The target is 2-amino-4-hydroxy-6-hydroxymethyldihydropteridine diphosphokinase from Rheinheimera, or possibly one domain of it.

Target sequence: MLYLLSLGCNIAPEHNTPLALEHLLLRYHSLFLYSGVYTEACLVESDRRFINALCWIFTDETPEQLKQQLCRIETWLGRDRADPDRSKKDRSCDLDILWAGHEFNPDWQAVLTEPYLAKVLAPDSVKAELWLGSLLLPQSPAAIYFQAEAGDKWVIDQKTHAFENWLETCLRRN

Starting minibinder sequence: SDEEFEEALEEIQEAAREAEERFGEPGPSDEEIEELMEELREEGVDYRERVDYALEIIEDAESPAEAYLAIRLLPAR

Modelled complex:
Amino acid sequence: MLYLLSLGCNIAPEHNTPLALEHLLLRYHSLFLYSGVYTEACLVESDRRFINALCWIFTDETPEQLKQQLCRIETWLGRDRADPDRSKKDRSCDLDILWAGHEFNPDWQAVLTEPYLAKVLAPDSVKAELWLGSLLLPQSPAAIYFQAEAGDKWVIDQKTHAFENWLETCLRRN
Amino acid sequence: SDEEFEEALEEIQEAAREAEERFGEPGPSDEEIEELMEELREEGVDYRERVDYALEIIEDAESPAEAYLAIRLLPAR
């Protein structure tokens, strides 16, 4: 199935956003990422920065199975769920399923009902500088794959048809 | 317990050595893995589940990148 995910991080967001992406890449092998952008703290009273991002993944997991994995990643990045101040400060990384389907829906942007999610695609948003290890992520939409031949290297495709090529690759793998 | 931790540490170290042999690419050393596992233990979470998840990924990995990233991501950091 094809899934649209939102990421939102406000505790060390430049550190935790790439960690969340690495966990997704570890499990799902590739993803298509829109830029991470700085957003205001619109859901909690905080002077901390938020980074929001959107990505597509492809997996045979059901929505329930995927939710379990996203919750697992959130727990791993936010060490203390019992912290009594959690509701005021804890957005170390929030991972949500925005859309799920068997086929790409070209009207997918209609699910971006929250203003902070729409900012991810806004051309005037401030792009975050994000690093996967030593690799600087592009600040434009890109497909990200594991490179099979050498170490922890990532392959980035940001060509005009990167999304269509990424999706075709996912469908060939079944 | 200390015994359960030592077993988990040895399992990851053996999986890493087997991955290195399988892929022909050097991975994290036994000492580096010990440091990662001590960080995980200090977080106070159930490290057994994270270790089992990593072992599953290493077993099924199709590249050294997948196997070694699973080990590097053991601690939350």

All structures and binding effects described here are computed rather than measured.

## Variant 1: I58V

Introduced into the starting design, which is the first baseline, I58V is predicted to impair binding. Neither side chain at this helix 3 position makes lasting contact with the target. Elsewhere, binder Tyr53 loses its hydrogen bond to target Arg27, binder Leu73 leaves target Glu22, and binder Arg77 trades packing against target His15 for a backbone hydrogen bond. The smaller valine may subtly shift the binder's helices. Ile58 is retained.

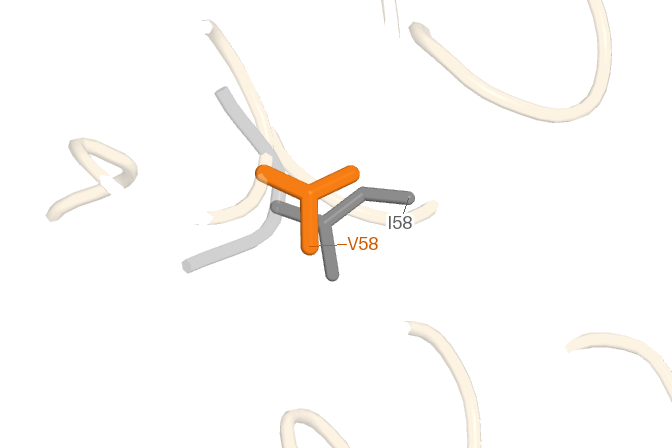
I58V, with the old side chain in gray and the new in orange; target residues, otherwise blue, are too distant to be drawn. Throughout, dashed lines are the polar contacts of just the one model drawn; some don't hold up in repeat predictions, and the text doesn't count them.

## Variant 2: R50Q

The R50Q variant is predicted to associate with the target far less readily than the baseline. Arg50, in helix 3, lies against target Trp76 and hydrogen bonds to its backbone, whereas glutamine yields no reliable model of the complex. Being shorter and uncharged, it probably cannot both cover the indole ring and reach the backbone. Arg50 stays.

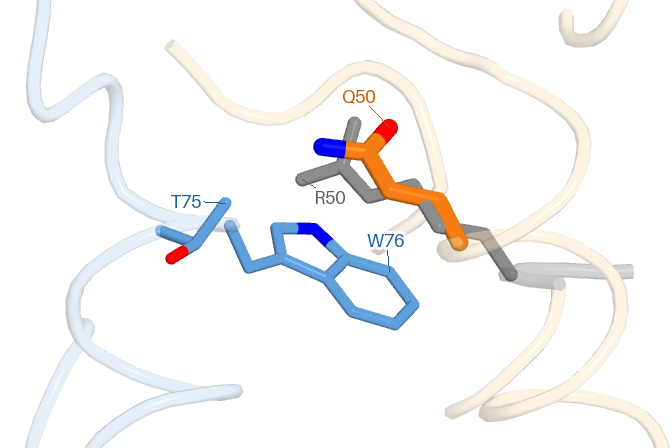
R50Q beside target Thr75 and Trp76.

## Variant 3: S63D+L69A+L73F

Put simply, S63D+L69A+L73F makes the modelled binding much weaker. In the baseline, loop residue Ser63 touches target Ala148. On helix 4, Leu69 meets target Leu26, Phe146 and Trp154, while Leu73 rests on target Glu22 and His23. The variant has no dependable bound arrangement. Alanine would leave a hydrophobic patch underfilled, phenylalanine adds bulk and aspartate adds charge, but these effects cannot be separated here. None is carried forward.

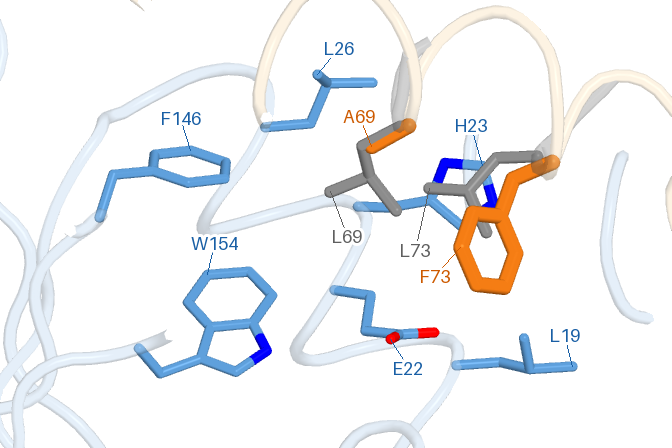
L69A and L73F, overlaid on the earlier design's pose, with target Leu19, Glu22, His23, Leu26, Phe146 and Trp154.

## Variant 4: E66Y

The E66Y variant is computed to bind far worse and is dropped. Glu66, in helix 4, hydrogen bonds to target His29 and lies against target Phe146. With tyrosine, the binder cannot be placed with confidence. The site seems to suit a slender polar side chain, and a rigid ring would put its hydrogen-bonding group in a different place.

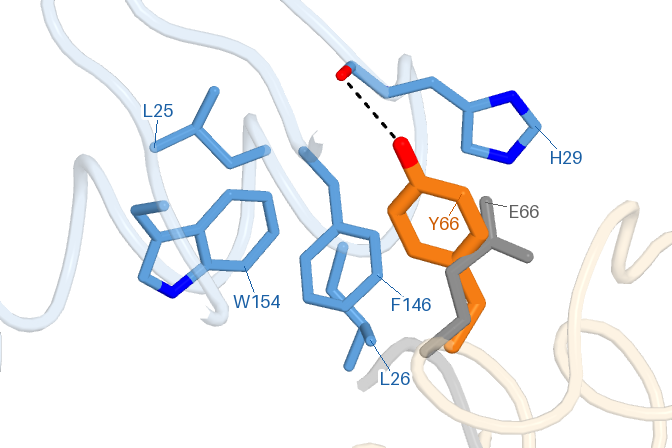
E66Y among target Leu25, Leu26, His29, Phe146 and Trp154.

## Variant 5: Y53R

With Y53R, predicted affinity decreases sharply. Tyr53, in helix 3, hydrogen bonds to target Arg27 and packs against target Trp76, and no convincing complex forms in the model once it is replaced. Arginine removes the aromatic ring and brings positive charge near target Arg27 and Arg72, both plausible penalties. The baseline keeps Tyr53.

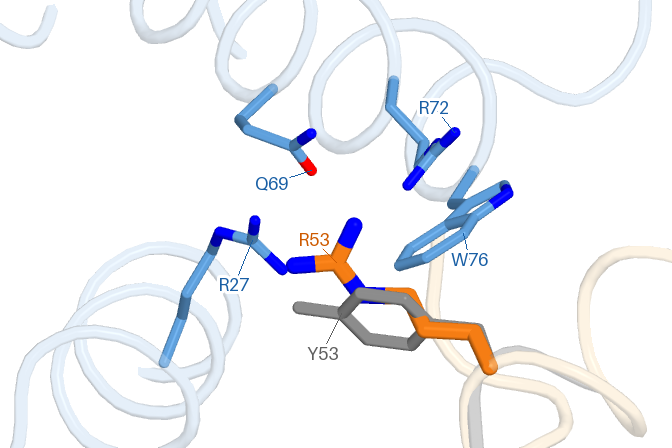
Y53R, superimposed on the earlier design's pose, with target Arg27, Gln69, Arg72 and Trp76.

## Variant 6: E62R+A65Q+E66Q

The predicted effect of E62R+A65Q+E66Q on binding, judged against the baseline, is an improvement. Loop residue Glu62 has no persistent target contact, whereas Arg62 lies against target His29 and hydrogen bonds to it. In helix 4, Ala65 packs against target Phe146, while Gln65 only grazes that residue and the adjoining loop. Gln66 keeps the Phe146 contact of Glu66 but hydrogen bonds to the backbone of target Leu26 in place of His29. Binder Tyr53 also settles against target Arg27, and binder Arg77 exchanges packing on target His15 for a backbone hydrogen bond.

Unlike a carboxylate, the glutamine amide can donate a hydrogen bond to a backbone carbonyl, which may help at position 66. No single mutation can be credited, however, and the whole set enters the new baseline.

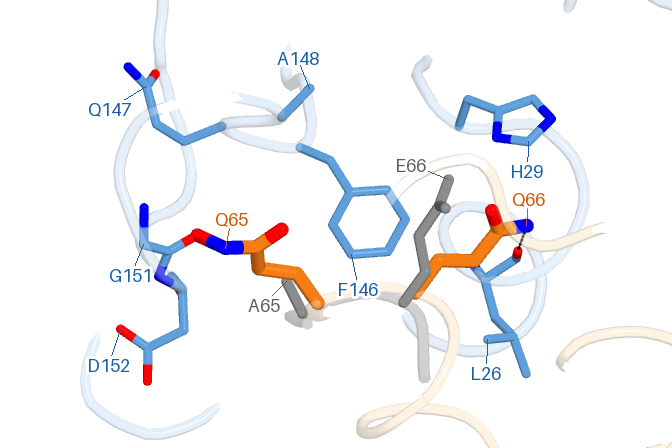
A65Q and E66Q with target Leu26, His29, Phe146, Gln147, Ala148, Gly151 and Asp152.

## Variant 7: R50Q+R62A+L69I

Swapped into the baseline, R50Q+R62A+L69I severely impairs predicted binding. The mutations alter the binder's contacts with target Trp76 (Arg50), with His29 (Arg62), and with Glu22, Leu26, Phe146 and Trp154 (Leu69), and the resulting complex is too uncertain to interpret. R50Q was already very damaging alone, so this variant says little about alanine at 62 or isoleucine at 69. The baseline is unchanged.

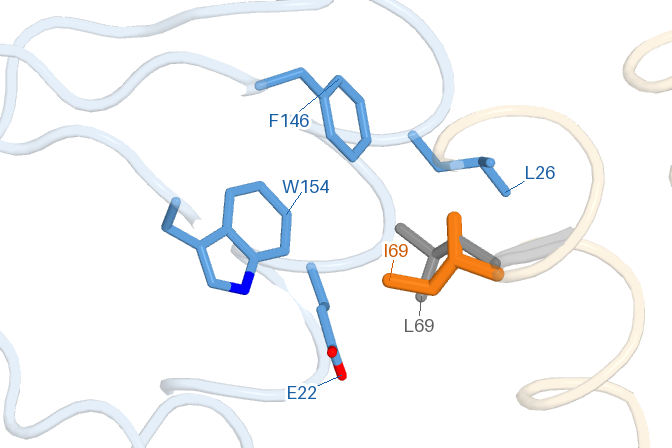
L69I, overlaid on the earlier design's pose, with target Glu22, Leu26, Phe146 and Trp154.

## Variant 8: Q65R

The Q65R variant is expected to associate much less readily than the baseline. Where Gln65 brushes the target loop, arginine packs against target Phe146 and Asp152. Binder Arg50 regains its hydrogen bond to the target Trp76 backbone, binder Glu56 forms a salt bridge with target Arg72, and binder Gln66 hydrogen bonds to target His29. These apparent gains do not explain the outcome, and show that added contacts need not mean better predicted binding. Gln65 is kept.

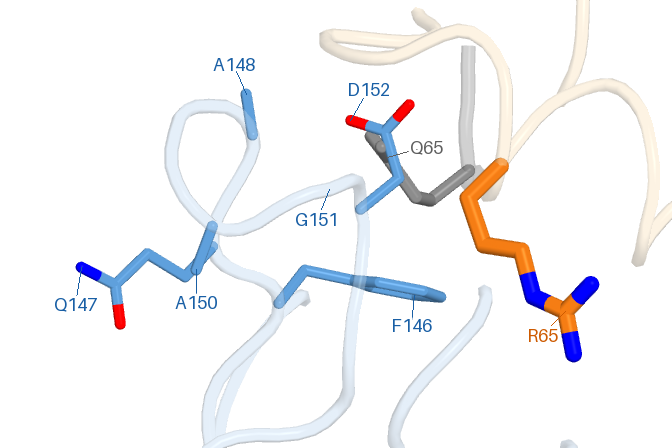
Q65R with target Phe146, Gln147, Ala148, Ala150, Gly151 and Asp152.

## Variant 9: Y53H+L69V+R77H

In the model, Y53H+L69V+R77H makes the binder hold the target far less tightly. Baseline Tyr53 lies against target Arg27, Arg72 and Trp76, and Leu69 covers the patch around target Leu26. The terminal Arg77 makes a backbone hydrogen bond to target His15 and touches target Asp80. No trustworthy bound structure emerges. Shrinking both Tyr53 and Leu69 plausibly loosens the packing, although individual contributions are unresolved. The set is discarded.

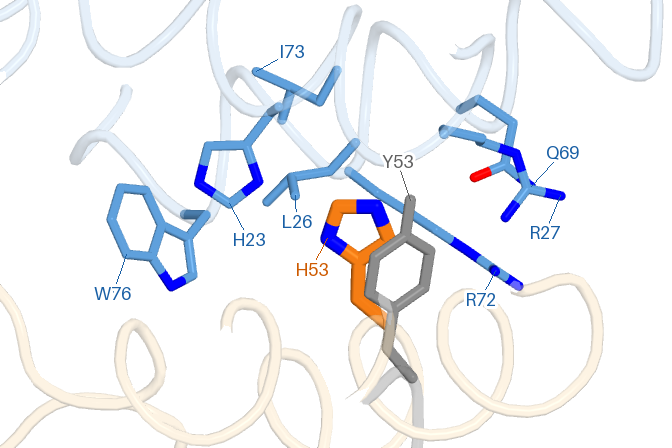
Y53H with target His23, Leu26, Arg27, Gln69, Arg72, Ile73 and Trp76.

## Variant 10: E49Y+Q66T+A70D

The E49Y+Q66T+A70D variant binds far worse by prediction and is set aside. Glu49, in helix 3, only skims target Arg72 and Trp76. Gln66 hydrogen bonds to the backbone of target Leu26, and Ala70, in helix 4, packs against that leucine. The variant's position on the target is uncertain. Aspartate would press a charge against a hydrophobic residue, threonine may be too short to replace glutamine, and tyrosine removes an acid near Arg72; any of these could contribute.

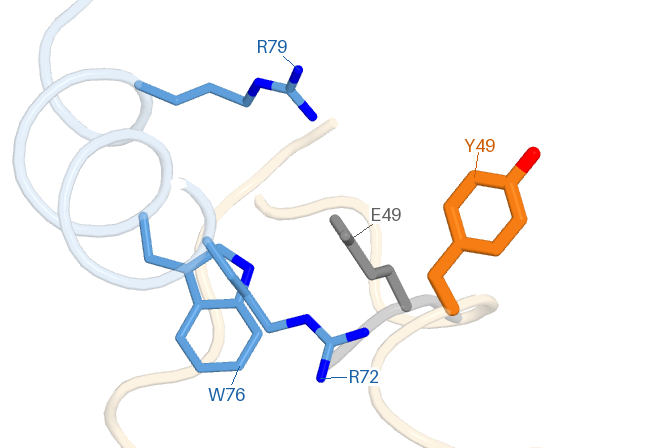
E49Y, superimposed on the earlier design's pose, with target Arg72, Trp76 and Arg79.

## Variant 11: E34R

With E34R, affinity for the target is expected to increase. Position 34 lies in helix 2, and neither glutamate nor arginine there contacts the target steadily, so contacts do not account for the gain. Reversing a charge on this very acidic binder might ease repulsion within its own fold or alter long-range electrostatics. This variant becomes the baseline.

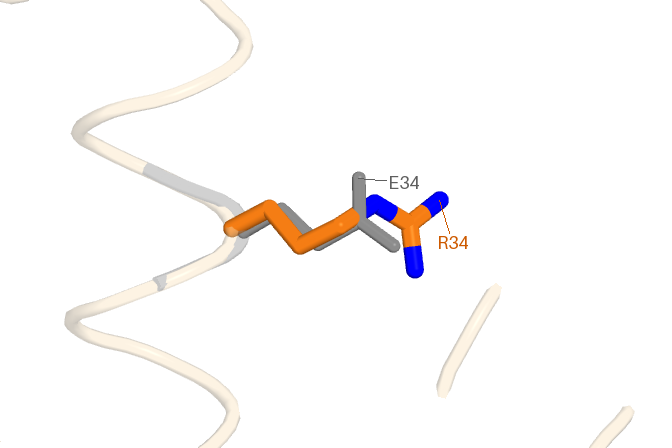
E34R, with no target residue near enough to be drawn.

## Variant 12: L73F

The computed effect of L73F on binding is a large reduction. Phenylalanine touches the same target residues as Leu73: Glu22, His23 and Leu26. Binder Glu56 gains a salt bridge with target Arg27, but binder Leu69 loses target Trp154, and binder Gln65 loses the hydrogen bond it makes to the target Glu149 backbone in the current baseline. The larger ring may displace helix 4 enough to disturb contacts farther along it. Leu73 remains.

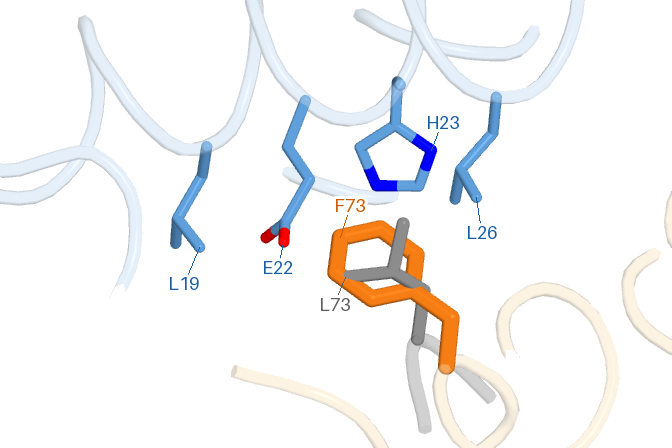
L73F against target Leu19, Glu22, His23 and Leu26.

## Variant 13: Q66M

Placed in the baseline, Q66M is predicted to impair binding strongly. Gln66 now hydrogen bonds to both target His29 and the target Leu26 backbone while packing against Phe146. Methionine touches His29 and Phe146 but forms neither bond, and binder Gln65 loses its bond to the target Glu149 backbone. Because the two side chains are similar in size, the polar amide appears to be what matters. Gln66 is retained.

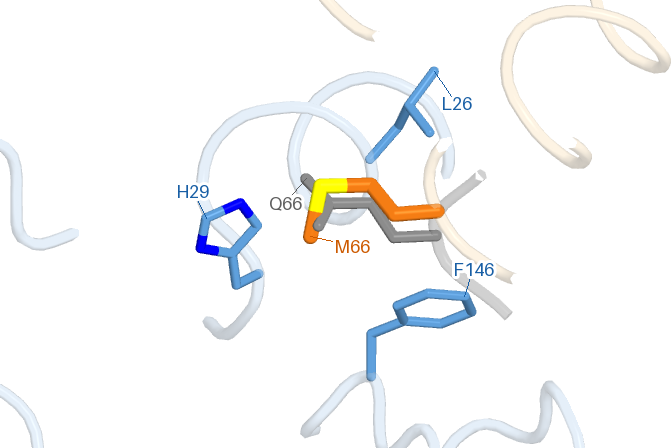
Q66M with target Leu26, His29 and Phe146.

## Variant 14: I57Y

The I57Y variant associates far less readily than the baseline in the prediction. Ile57, in helix 3, rests on target Leu26, and tyrosine extends this contact to target Arg27. Meanwhile, binder Tyr53 loses Arg27, and both the salt bridge from binder Glu49 to target Arg72 and the hydrogen bond from binder Arg62 to target His29 disappear. The ring probably crowds its neighbors. The mutation is not adopted.

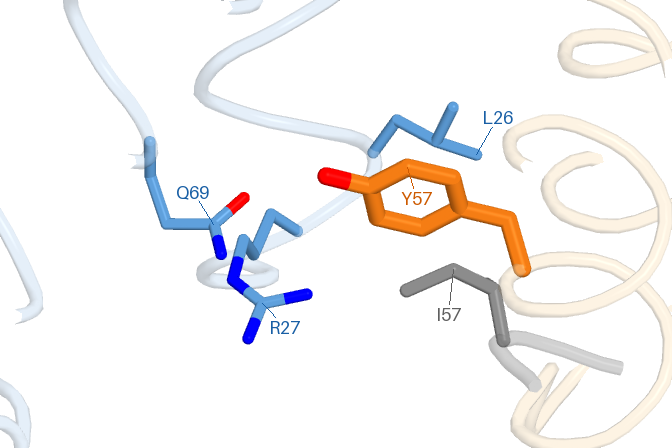
I57Y beside target Leu26, Arg27 and Gln69.

## Variant 15: A70G

In short, A70G makes predicted binding much looser. The methyl group of Ala70 sits against target Leu26, which glycine hardly reaches, and binder Gln65 comes away from target Phe146. New contacts from binder Glu56 and Ile57 to target Arg27 do not compensate. Glycine probably leaves a small cavity and may also destabilize helix 4. Ala70 stays.

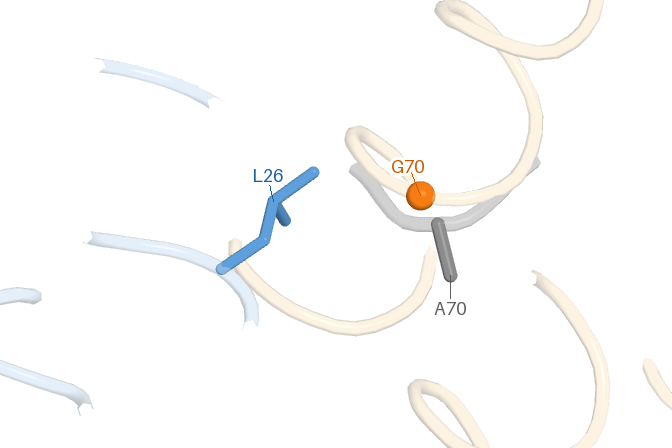
A70G next to target Leu26.

## Variant 16: E25W+L69H+R77H

The E25W+L69H+R77H variant is modelled to bind far worse and is rejected. Loop residue Glu25 has only marginal contact with target Ala150, Leu69 packs against target Leu26, Phe146 and Trp154, and Arg77 makes its backbone hydrogen bond to target His15. The variant gives no reliable complex. Polar histidine seems poorly matched to the hydrophobic patch under position 69, but the other mutations may share responsibility.

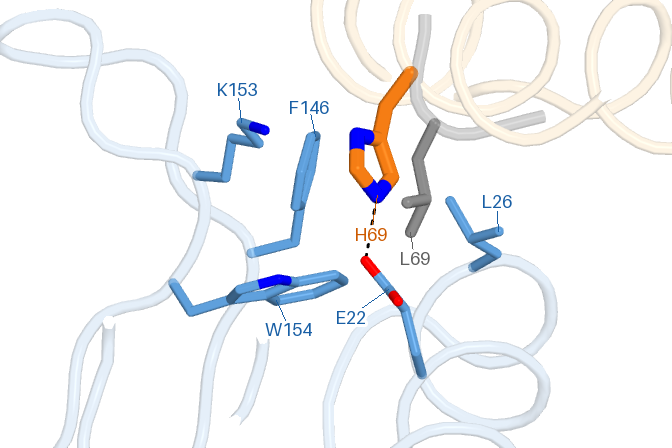
L69H among target Glu22, Leu26, Phe146, Lys153 and Trp154.

## Variant 17: Q65V

With Q65V, affinity is expected to fall steeply. Valine preserves the packing of Gln65 against target Phe146 and Lys153 but cannot form its hydrogen bond to the target Glu149 backbone. Binder Leu69 also loses target Trp154, while binder Glu56 and Ile57 gain contacts with target Arg27. The missing amide, and a branched side chain less suited to a helix, may both contribute. Gln65 is kept.

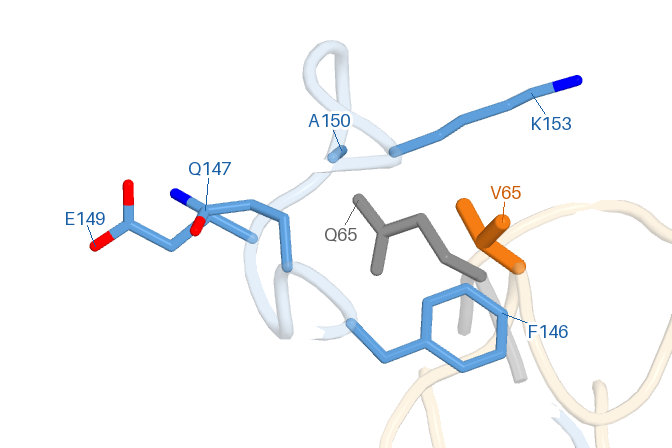
Q65V with target Phe146, Gln147, Glu149, Ala150 and Lys153.

## Final design and target preferences

The best design is variant 11, which carries E34R+E62R+A65Q+E66Q. It is predicted to bind far better than the starting design, and its interface is modelled with confidence.

Final sequence: SDEEFEEALEEIQEAAREAEERFGEPGPSDEEIRELMEELREEGVDYRERVDYALEIIEDARSPQQAYLAIRLLPAR

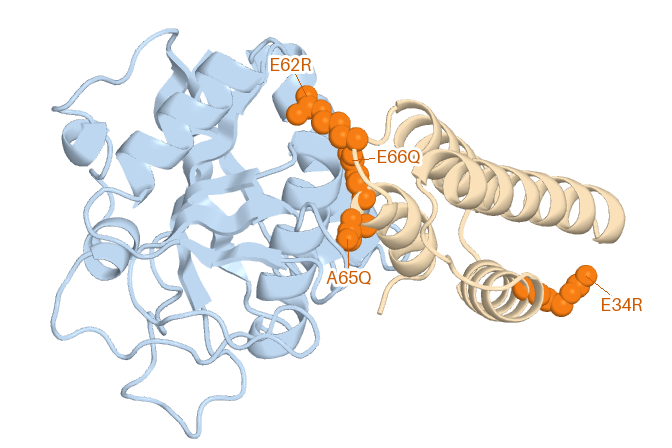
The final complex, with the target in pale blue, the binder in pale orange and the side chains that differ from the start as orange spheres.

The predictions favor closely fitted aliphatic side chains around target Leu26: Ile57, Leu69, Ala70 and Leu73 on the binder, with Leu69 also reaching target Phe146 and Trp154. Aromatic rings at 57 or 73 and glycine at 70 are each strongly disfavored. Every replacement of Leu69 fares poorly, although it is only ever changed alongside other positions.

Beside this patch, the predictions favor neutral amides: binder Gln66 for target His29 and the Leu26 backbone, and binder Gln65 for the target Glu149 backbone. Tyrosine or methionine at 66 and arginine or valine at 65 are best avoided. Binder Arg62 also engages target His29, though it lies near the like charge of target Arg173 and its own contribution is not isolated.

Around target Arg27, Arg72 and Trp76, the models prefer the binder's long Arg50 to glutamine and its aromatic Tyr53 to arginine, with Glu49 supplying a salt bridge to Arg72. Away from the interface, they favor Arg34 and Ile58. Overall, the predictions favor preserving the snug packing and the hydrogen bonds to the target backbone over adding bulk in pursuit of more contacts.